# A nanobody against a DUF4406 domain-containing protein

We began with a nanobody that sat against a largely helical face of its target, a DUF4406 domain-containing protein, using all three CDR loops and part of its framework. Every structure and binding effect described here was computed, and none was measured.

The target: MATVKHNCTYVSGPMSGLEDFNHPAFNAKAAELRAAGEEVINPAEFDAEIGPDQSWDTYLRRDLILLAQHCNKIVLLPGWQSSIGARLELHVAEQLGMTVVYPTGETVHHRPAGAVKLAQHREVFA

The starting nanobody, numbered sequentially rather than by an antibody scheme: QVQLQESGGGLVQAGGSLRLSCAASGNNFRVILMGWYRQAPGKEREFVASINRRGSAYYADSVKGRFTISRDNAKNTVYLQMNSLKPEDTAVYYCAVQVLYLTRLLLIKTYWGQGTQVTVSS

This is the structural model for those sequences.
């Protein structure tokens, strides 16, 4: 548990309302990252595992589990700002201290939220 | 543990064809994605093609119309049919298979083949 490593890069961006659910953009980014040697989680590839007739919240739940359980980095596709799901995933990534890569290539490293407060809390109870 | 067996490379003249195959074996995993990457000497590894569990394929622009990826789910085997080969296709081709382990940890991992040489002479 304390030794769990989060080593995957998550691809995040708009899907709903776009042609082919924007899968070509997701797949292109995933291919690029994998060629560079990254372990990538591409949610478009996981849609094939649960079928096409699921509710939006079912996909979001699956995606949040994959993001939180496996990833230390999120890569955002163009149009992410207009996507409720992508903005939520970005917020989670920020709170969990992931590296964020924007469509421009800008890279931001975050610290986990509340890390200092958690350490102070443990000292009070020791 | 997943083991990959690649085959099908070799030497061919420009305009010729080759077919690569890669079989994944092991226990307690589900294949998420199968694909091919390639690396020429002095160049970065690049994507060639991938295919998901439902058979939907994705190709690099440089190979569209010439290469066809397919898979046999019963055998956990992916194939790359390479037609109209060009000297620029000369590279080591790597099978890549992303799996989800069905163990208590539900791990995601990509396995890479040892590579198979494809050489296209002019």
């Amino acid at each position: 548990m304390a030794t769990v490593k989060h080593n995957c890069t998550y691809v995040s961006g708009p899907m709903s309302g776009l042609e082919d659910f924007n899968h070509p953009a997701f797949n292109a980014k995933a291919a690029e990252l994998r060629a560079a040697g990254e372990e990538v989680i591409n949610p478009a590839e996981f849609d094939a595992e649960i079928g096409p007739d699921q509710s939006w919240d079912t996909y979001l739940r699956r995606d949040l589990i994959l993001l939180a359980q496996h990833c230390n980095k999120i890569v955002l596709l163009p149009g992410w700002q207009s996507s409720i799901g992508a903005r939520l995933e970005l917020h989670v990534a920020e709170q969990l201290g992931m590296t964020v890569v924007y469509p421009t290539g800008e890279t931001v490293h975050h610290r986990p939220a509340g890390a200092v407060k958690l350490a102070q809390h443990r000292e009070v109870f020791a | 543990q997943v083991q990959l067996q690649e085959s099908g490379g070799g030497l061919v003249q420009a305009g010729g064809s080759l077919r690569l195959s890669c079989a994944a074996s092991g226990n307690n995993f589900r294949v998420i994605l199968m694909g091919w990457y390639r690396q020429a000497p002095g160049k970065e590894r690049e994507f060639v093609a991938s295919i998901n569990r439902r058979g939907s394929a994705y190709y690099a622009d440089s190979v569209k119309g010439r290469f066809t990826i397919s898979r046999d789910n019963a055998k956990n085997t992916v194939y790359l049919q390479m037609n109209s080969l060009k000297p620029e296709d000369t590279a080591v081709y790597y099978c890549a298979v992303q799996v989800l382990y069905l163990t208590r940890l539900l791990l995601i991992k990509t396995y890479w083949g040892q590579g198979t040489q494809v050489t296209v002479s002019s």

CDR1 lay over the target's Glu45, Phe46 and Glu49, with the binder's Arg30 forming a salt bridge to Glu49. CDR2 reached target residues Asn27, Ala28 and Ala48, while CDR3 met the strand from Glu39 to Ile41 and the nearby His70. From the framework, Tyr37 and Phe47 rested on the target helix carrying Ala31, Arg34 and Ala35. This design was our first baseline, meaning the best design so far.

## Trial 1: T110R

The binder's Thr110, in CDR3, hydrogen-bonded to the target's Glu39 through both backbone and side chain. Arginine was predicted to be severely damaging, and the baseline stood. No reliable pose emerged. An opposite charge looks attractive beside a glutamate, but perhaps this long side chain could not fit against the strand.

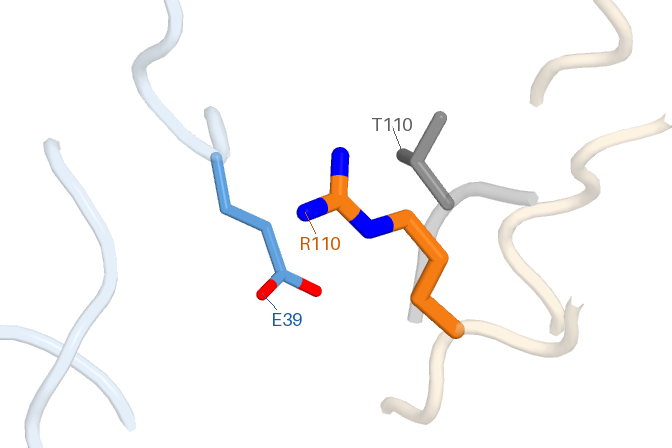
T110R beside target Glu39, with the old side chain gray, the new one orange and the target blue. Dashes in these pictures mark polar contacts in a single prediction; the description keeps to bonds found in a majority of the models.

## Trial 2: Y58L

In CDR2, Tyr58 lay against the target's Asn27 and Ala28. The substitution to leucine was predicted to be highly damaging on this baseline and was dropped. The variant could not be placed with confidence, so no contacts explained the loss.

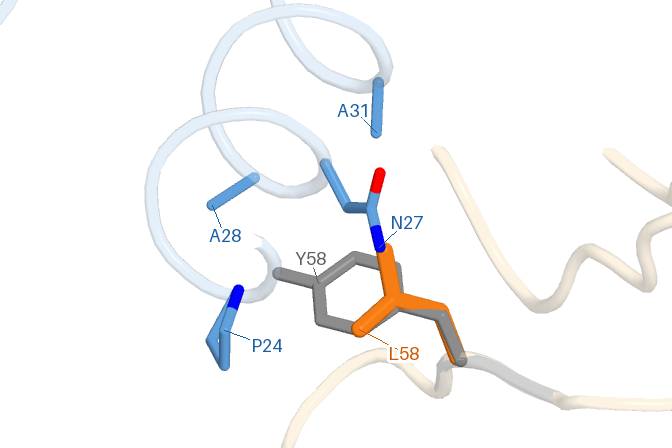
Y58L laid onto the earlier design's pose, with target Pro24, Asn27, Ala28 and Ala31.

## Trial 3: R54L

Arg54, also in CDR2, leaned on the target's Ala48 and hydrogen-bonded to its backbone. Leucine was predicted to be tolerated, leaving things about level, so the baseline kept arginine. The hydrogen bond went but the contact with Ala48 stayed, suggesting that an aliphatic side chain was enough here.

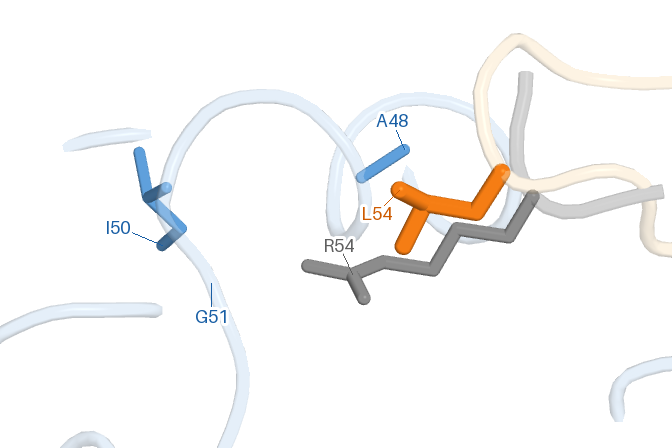
R54L near target Ala48, Ile50 and Gly51.

## Trial 4: I108L

CDR3's Ile108 nestled among the target's Ile41, Phe46 and His70. Changing it to its isomer, leucine, was predicted to be severely damaging, and isoleucine stayed. The variant had no dependable pose. Leucine branches farther from the backbone, so this largely hydrophobic patch may have been sensitive to shape.

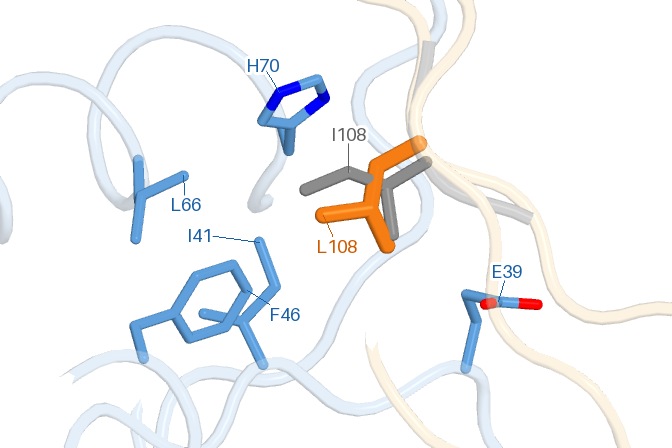
I108L with target Glu39, Ile41, Phe46, Leu66 and His70.

## Trial 5: R53Y, Q98V and L100R

Three substitutions came together. Arg53 in CDR2 only grazed the target's Glu49. In CDR3, Gln98 hydrogen-bonded to target Arg34, Glu39 and the Val40 backbone, while Leu100 had no lasting partner. The combination was predicted to be advantageous and became the baseline.

Tyr53 now lay against target Ala48 and Glu49, and Arg100 formed a salt bridge to Glu49. Val98 gave up the hydrogen bonds and merely brushed target Arg34 and Glu45. The binder's Arg30, Ile32 and Trp112 also gained packing against Glu49, Glu45 and Arg34, respectively. Better enclosure and charge pairing of Glu49 may have outweighed the lost bonds, though no single substitution could take the credit.

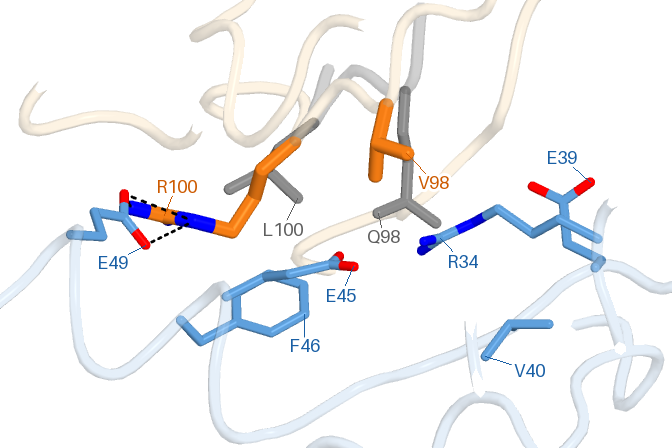
Q98V and L100R with target Arg34, Glu39, Val40, Glu45, Phe46 and Glu49.

## Trial 6: V98F

The binder's Val98 made only glancing contact with the target's Arg34 and Glu45. Phenylalanine was predicted to be tolerated, with no real gain, and valine remained. The ring reached target Phe46, but the binder's Ile32 lost that same partner and Tyr53 left Ala48. These changes plausibly cancelled out.

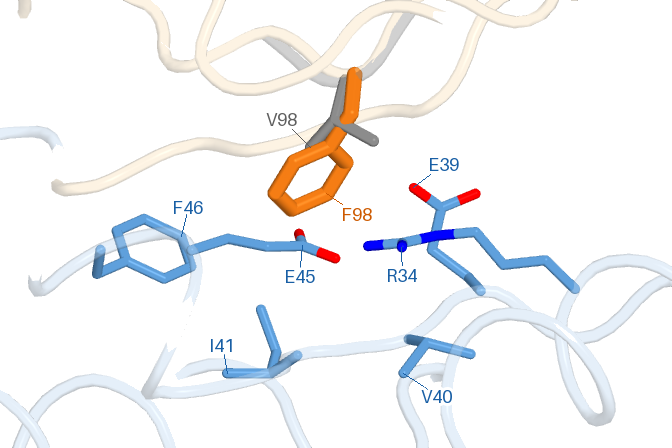
V98F with target Arg34, Glu39, Val40, Ile41, Glu45 and Phe46.

## Trial 7: I108L

On this baseline, the binder's Ile108 touched target Leu66 as well as Ile41, Phe46 and His70. Leucine was predicted to be damaging and was not kept. It held Ile41 and Phe46 but lost Leu66 and His70. Although the binder's Leu106 picked up Leu66, Ile32 slipped off target Glu49, and Tyr53 off both Ala48 and Glu49. Isoleucine's branching apparently spanned the patch better.

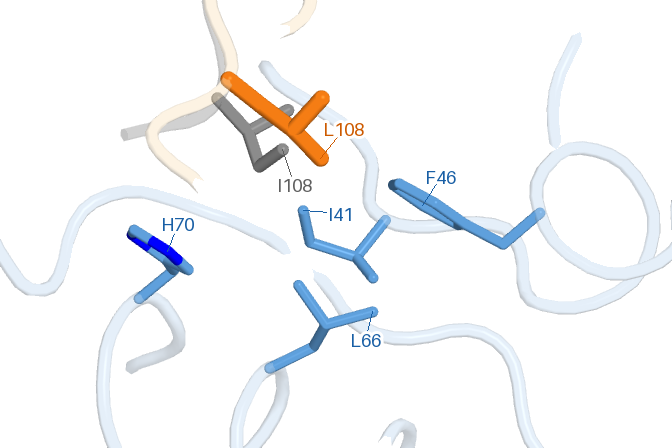
I108L among target Ile41, Phe46, Leu66 and His70.

## Trial 8: L105S, L107I and I108L

Within CDR3, Leu105 made a backbone hydrogen bond to the target's Gln69, Leu107 skimmed His70, and Ile108 occupied its hydrophobic patch. Together, the three substitutions were predicted to be damaging, so the baseline held.

Ser105 had no stable contact, Ile107 still skimmed His70, and Leu108 again lost Leu66 and His70. Elsewhere, the binder's Val98 gained target Arg34 while Ile32 lost Phe46. I108L might have sufficed for the damage, given its showing alone, but its companions were not isolated.

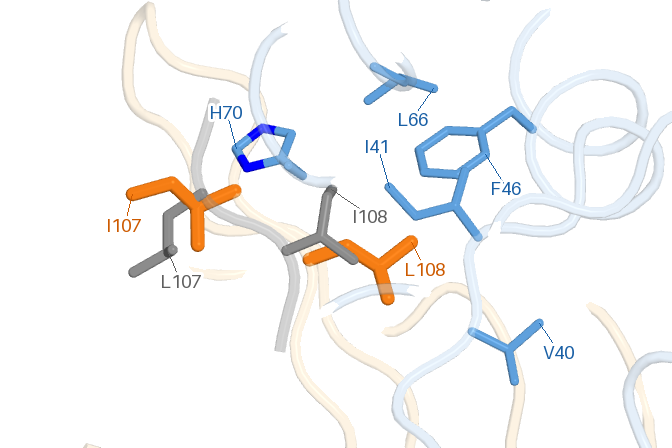
I108L and L107I with target Val40, Ile41, Phe46, Leu66 and His70.

## Trial 9: R54F

Back in CDR2, Arg54 still touched the target's Ala48 and bonded to its backbone. Phenylalanine here was predicted to be strongly damaging, and arginine stayed. The ring lay on Ala48 and Glu49, but the binder's Asn52 lost Ala48, and Ile32 lost Glu45 and Glu49. Its Val98 gained target Arg34 and its Lys109 a salt bridge to Glu39, without making up the difference. Since leucine had shed the hydrogen bond harmlessly, the likelier problem was a rigid ring displacing its neighbours.

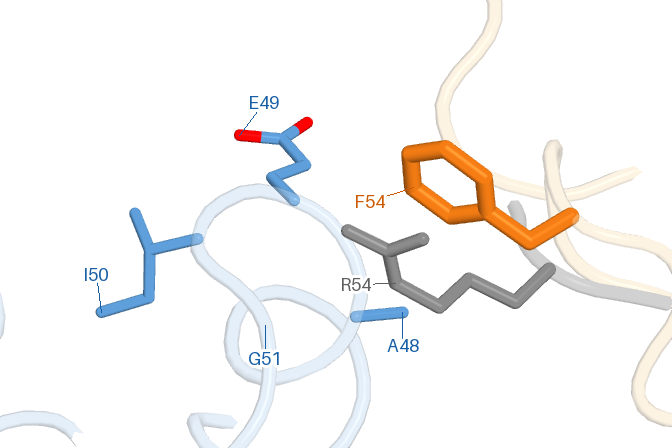
R54F near target Ala48, Glu49, Ile50 and Gly51.

## Trial 10: Y58H

The binder's Tyr58, resting on target Asn27 and Ala28, became the smaller, more polar histidine. This was predicted to be very damaging and was set aside. His58 touched Asn27 and hydrogen-bonded to it, but lost Ala28, while the binder's Ile108 lost target His70. These modest shifts did not readily explain so large a drop.

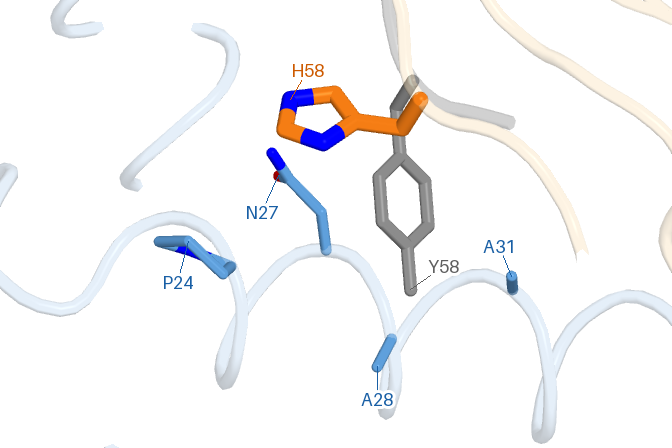
Y58H with target Pro24, Asn27, Ala28 and Ala31.

## Trial 11: Y53W

CDR2's Tyr53 covered the target's Ala48 and Glu49. Enlarging it to tryptophan was predicted to be damaging, leaving the baseline unchanged. Trp53 hardly reached either residue, and the binder's Arg30 lost its packing on Glu49, although Val98 gained target Arg34 and Lys109 paired with Glu39. The larger ring probably could not lie as closely on the helix.

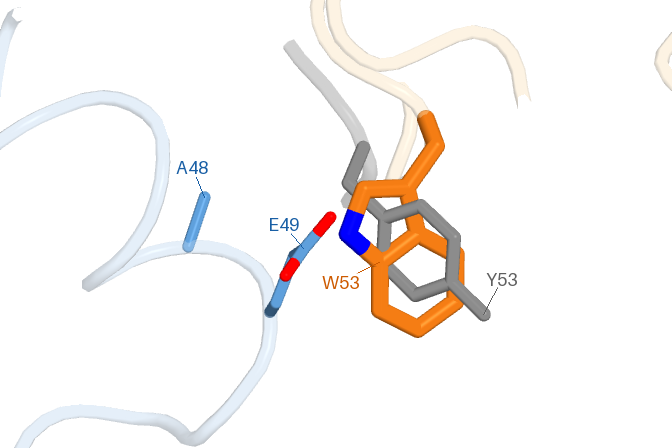
Y53W beside target Ala48 and Glu49.

## Trial 12: I32T

In CDR1, Ile32 spanned the target's Glu45, Phe46 and Glu49. Threonine was predicted to be damaging and went no further. It retained only Glu45. The binder's Arg30 and Tyr53 also lost packing around Glu49, though Val98 gained target Arg34. Threonine keeps the branch but is shorter and polar, so isoleucine's hydrophobic reach likely supported this whole cluster.

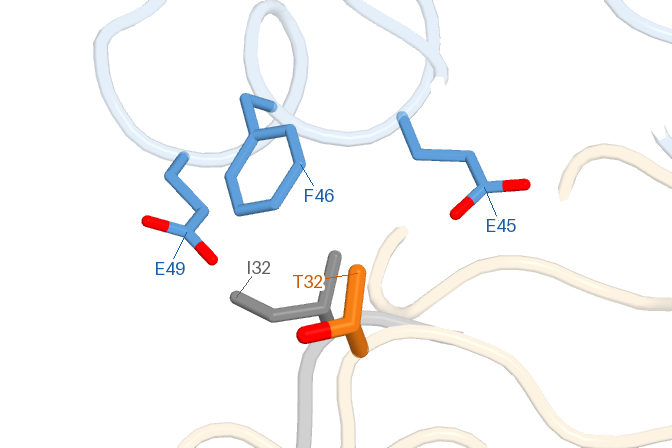
I32T with target Glu45, Phe46 and Glu49.

## Trial 13: L105Y

CDR3's Leu105 met the target's Gln69 through a backbone hydrogen bond. With tyrosine, the predicted effect was damaging, so leucine remained. Like serine earlier, Tyr105 made no persistent target contact. Leucine may have helped shape the loop so that its backbone could reach the target.

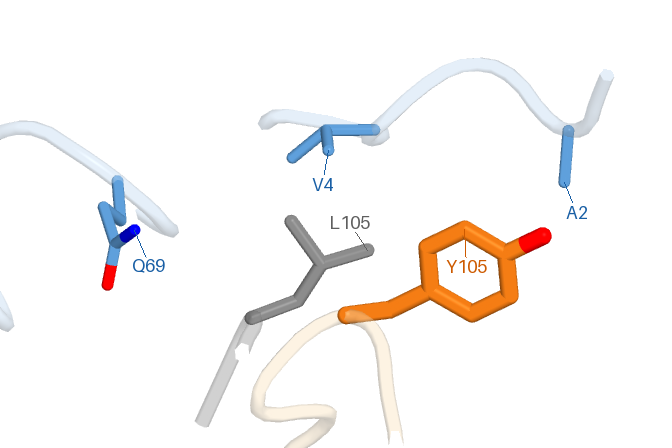
L105Y with target Ala2, Val4 and Gln69.

## Trial 14: Y58L

The binder's Tyr58, still on target Asn27 and Ala28, became leucine, now alongside the substitutions from trial 5. This time it was predicted to be advantageous, and it entered the baseline.

Leu58 touched only Asn27, but over in CDR3, Leu106 gained packing against target Arg62, Ile65 and Leu66. The binder's Tyr53 lost Ala48, and Thr110 lost a hydrogen bond to Glu39. Perhaps the nanobody settled differently, in a way unavailable in trial 2; local contacts alone did not explain the reversal.

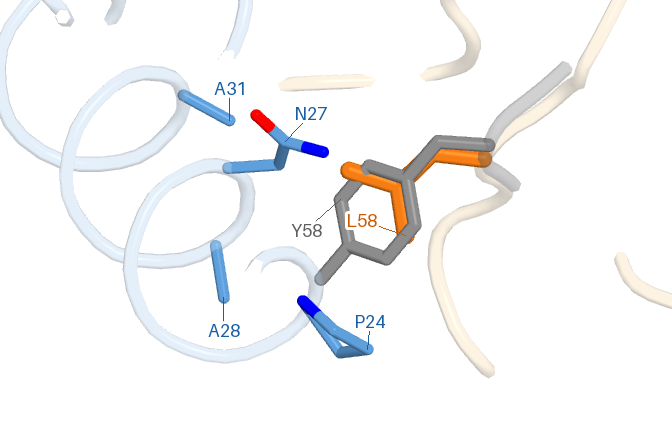
Y58L with target Pro24, Asn27, Ala28 and Ala31.

## Trial 15: T110H

By now, CDR3's Thr110 only brushed the target's Arg34 and Glu39. Histidine was predicted to be advantageous and was carried forward. It lay against Glu39 and hydrogen-bonded to the target's Val40 backbone, while the binder's Trp112 lost Arg34. Its compact polar ring may have suited the strand better than either short threonine or long arginine, though arginine was tried on a different baseline.

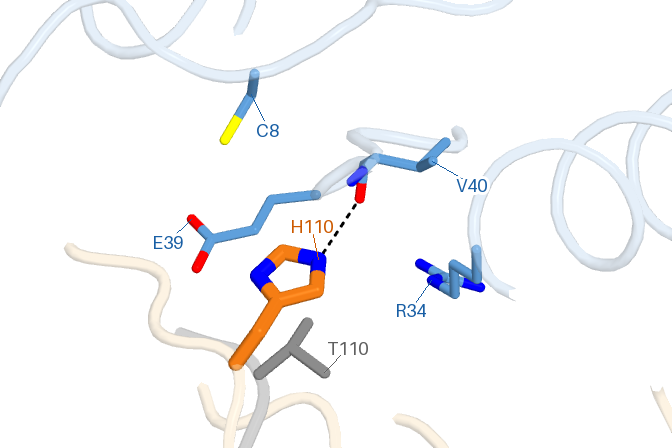
T110H with target Cys8, Arg34, Glu39 and Val40.

## What this target wanted

The best design carried R53Y, Y58L, Q98V, L100R and T110H. It was predicted to be far better than the start, with a confidently modelled interface.

Its sequence: QVQLQESGGGLVQAGGSLRLSCAASGNNFRVILMGWYRQAPGKEREFVASINYRGSALYADSVKGRFTISRDNAKNTVYLQMNSLKPEDTAVYYCAVVVRYLTRLLLIKHYWGQGTQVTVSS

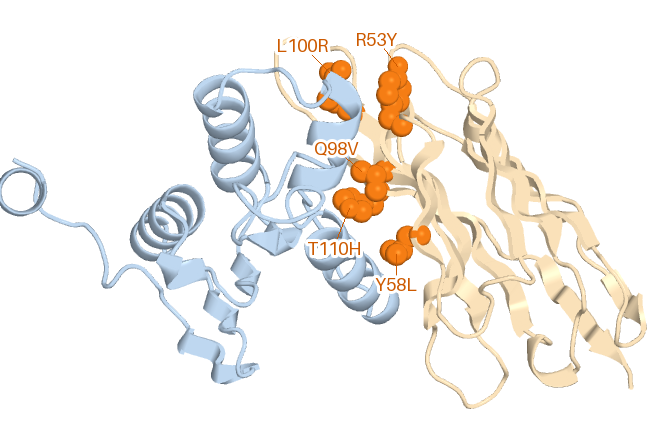
The final complex, with the target pale blue, the binder pale orange and the substituted side chains as orange spheres.

Around the target's Glu45 to Glu49, the predictions favored close packing combined with positive charge: the binder's hydrophobic Ile32, tyrosine at 53, arginine or leucine at 54, and salt bridges from Arg30 and Arg100. On the patch formed by target Ile41, Phe46, Leu66 and His70, they favored isoleucine at binder position 108, with Leu106 alongside and Leu105 retained. The target's strand suited histidine at binder position 110, and framework Tyr37 and Phe47 still covered the neighbouring helix.

On the binder, the predictions argued against leucine at 108, threonine at 32, tryptophan at 53, phenylalanine at 54, histidine at 58, tyrosine at 105 and arginine at 110. They favored leucine at 58 only after other positions had changed, so a substitution's value depended on the design that received it.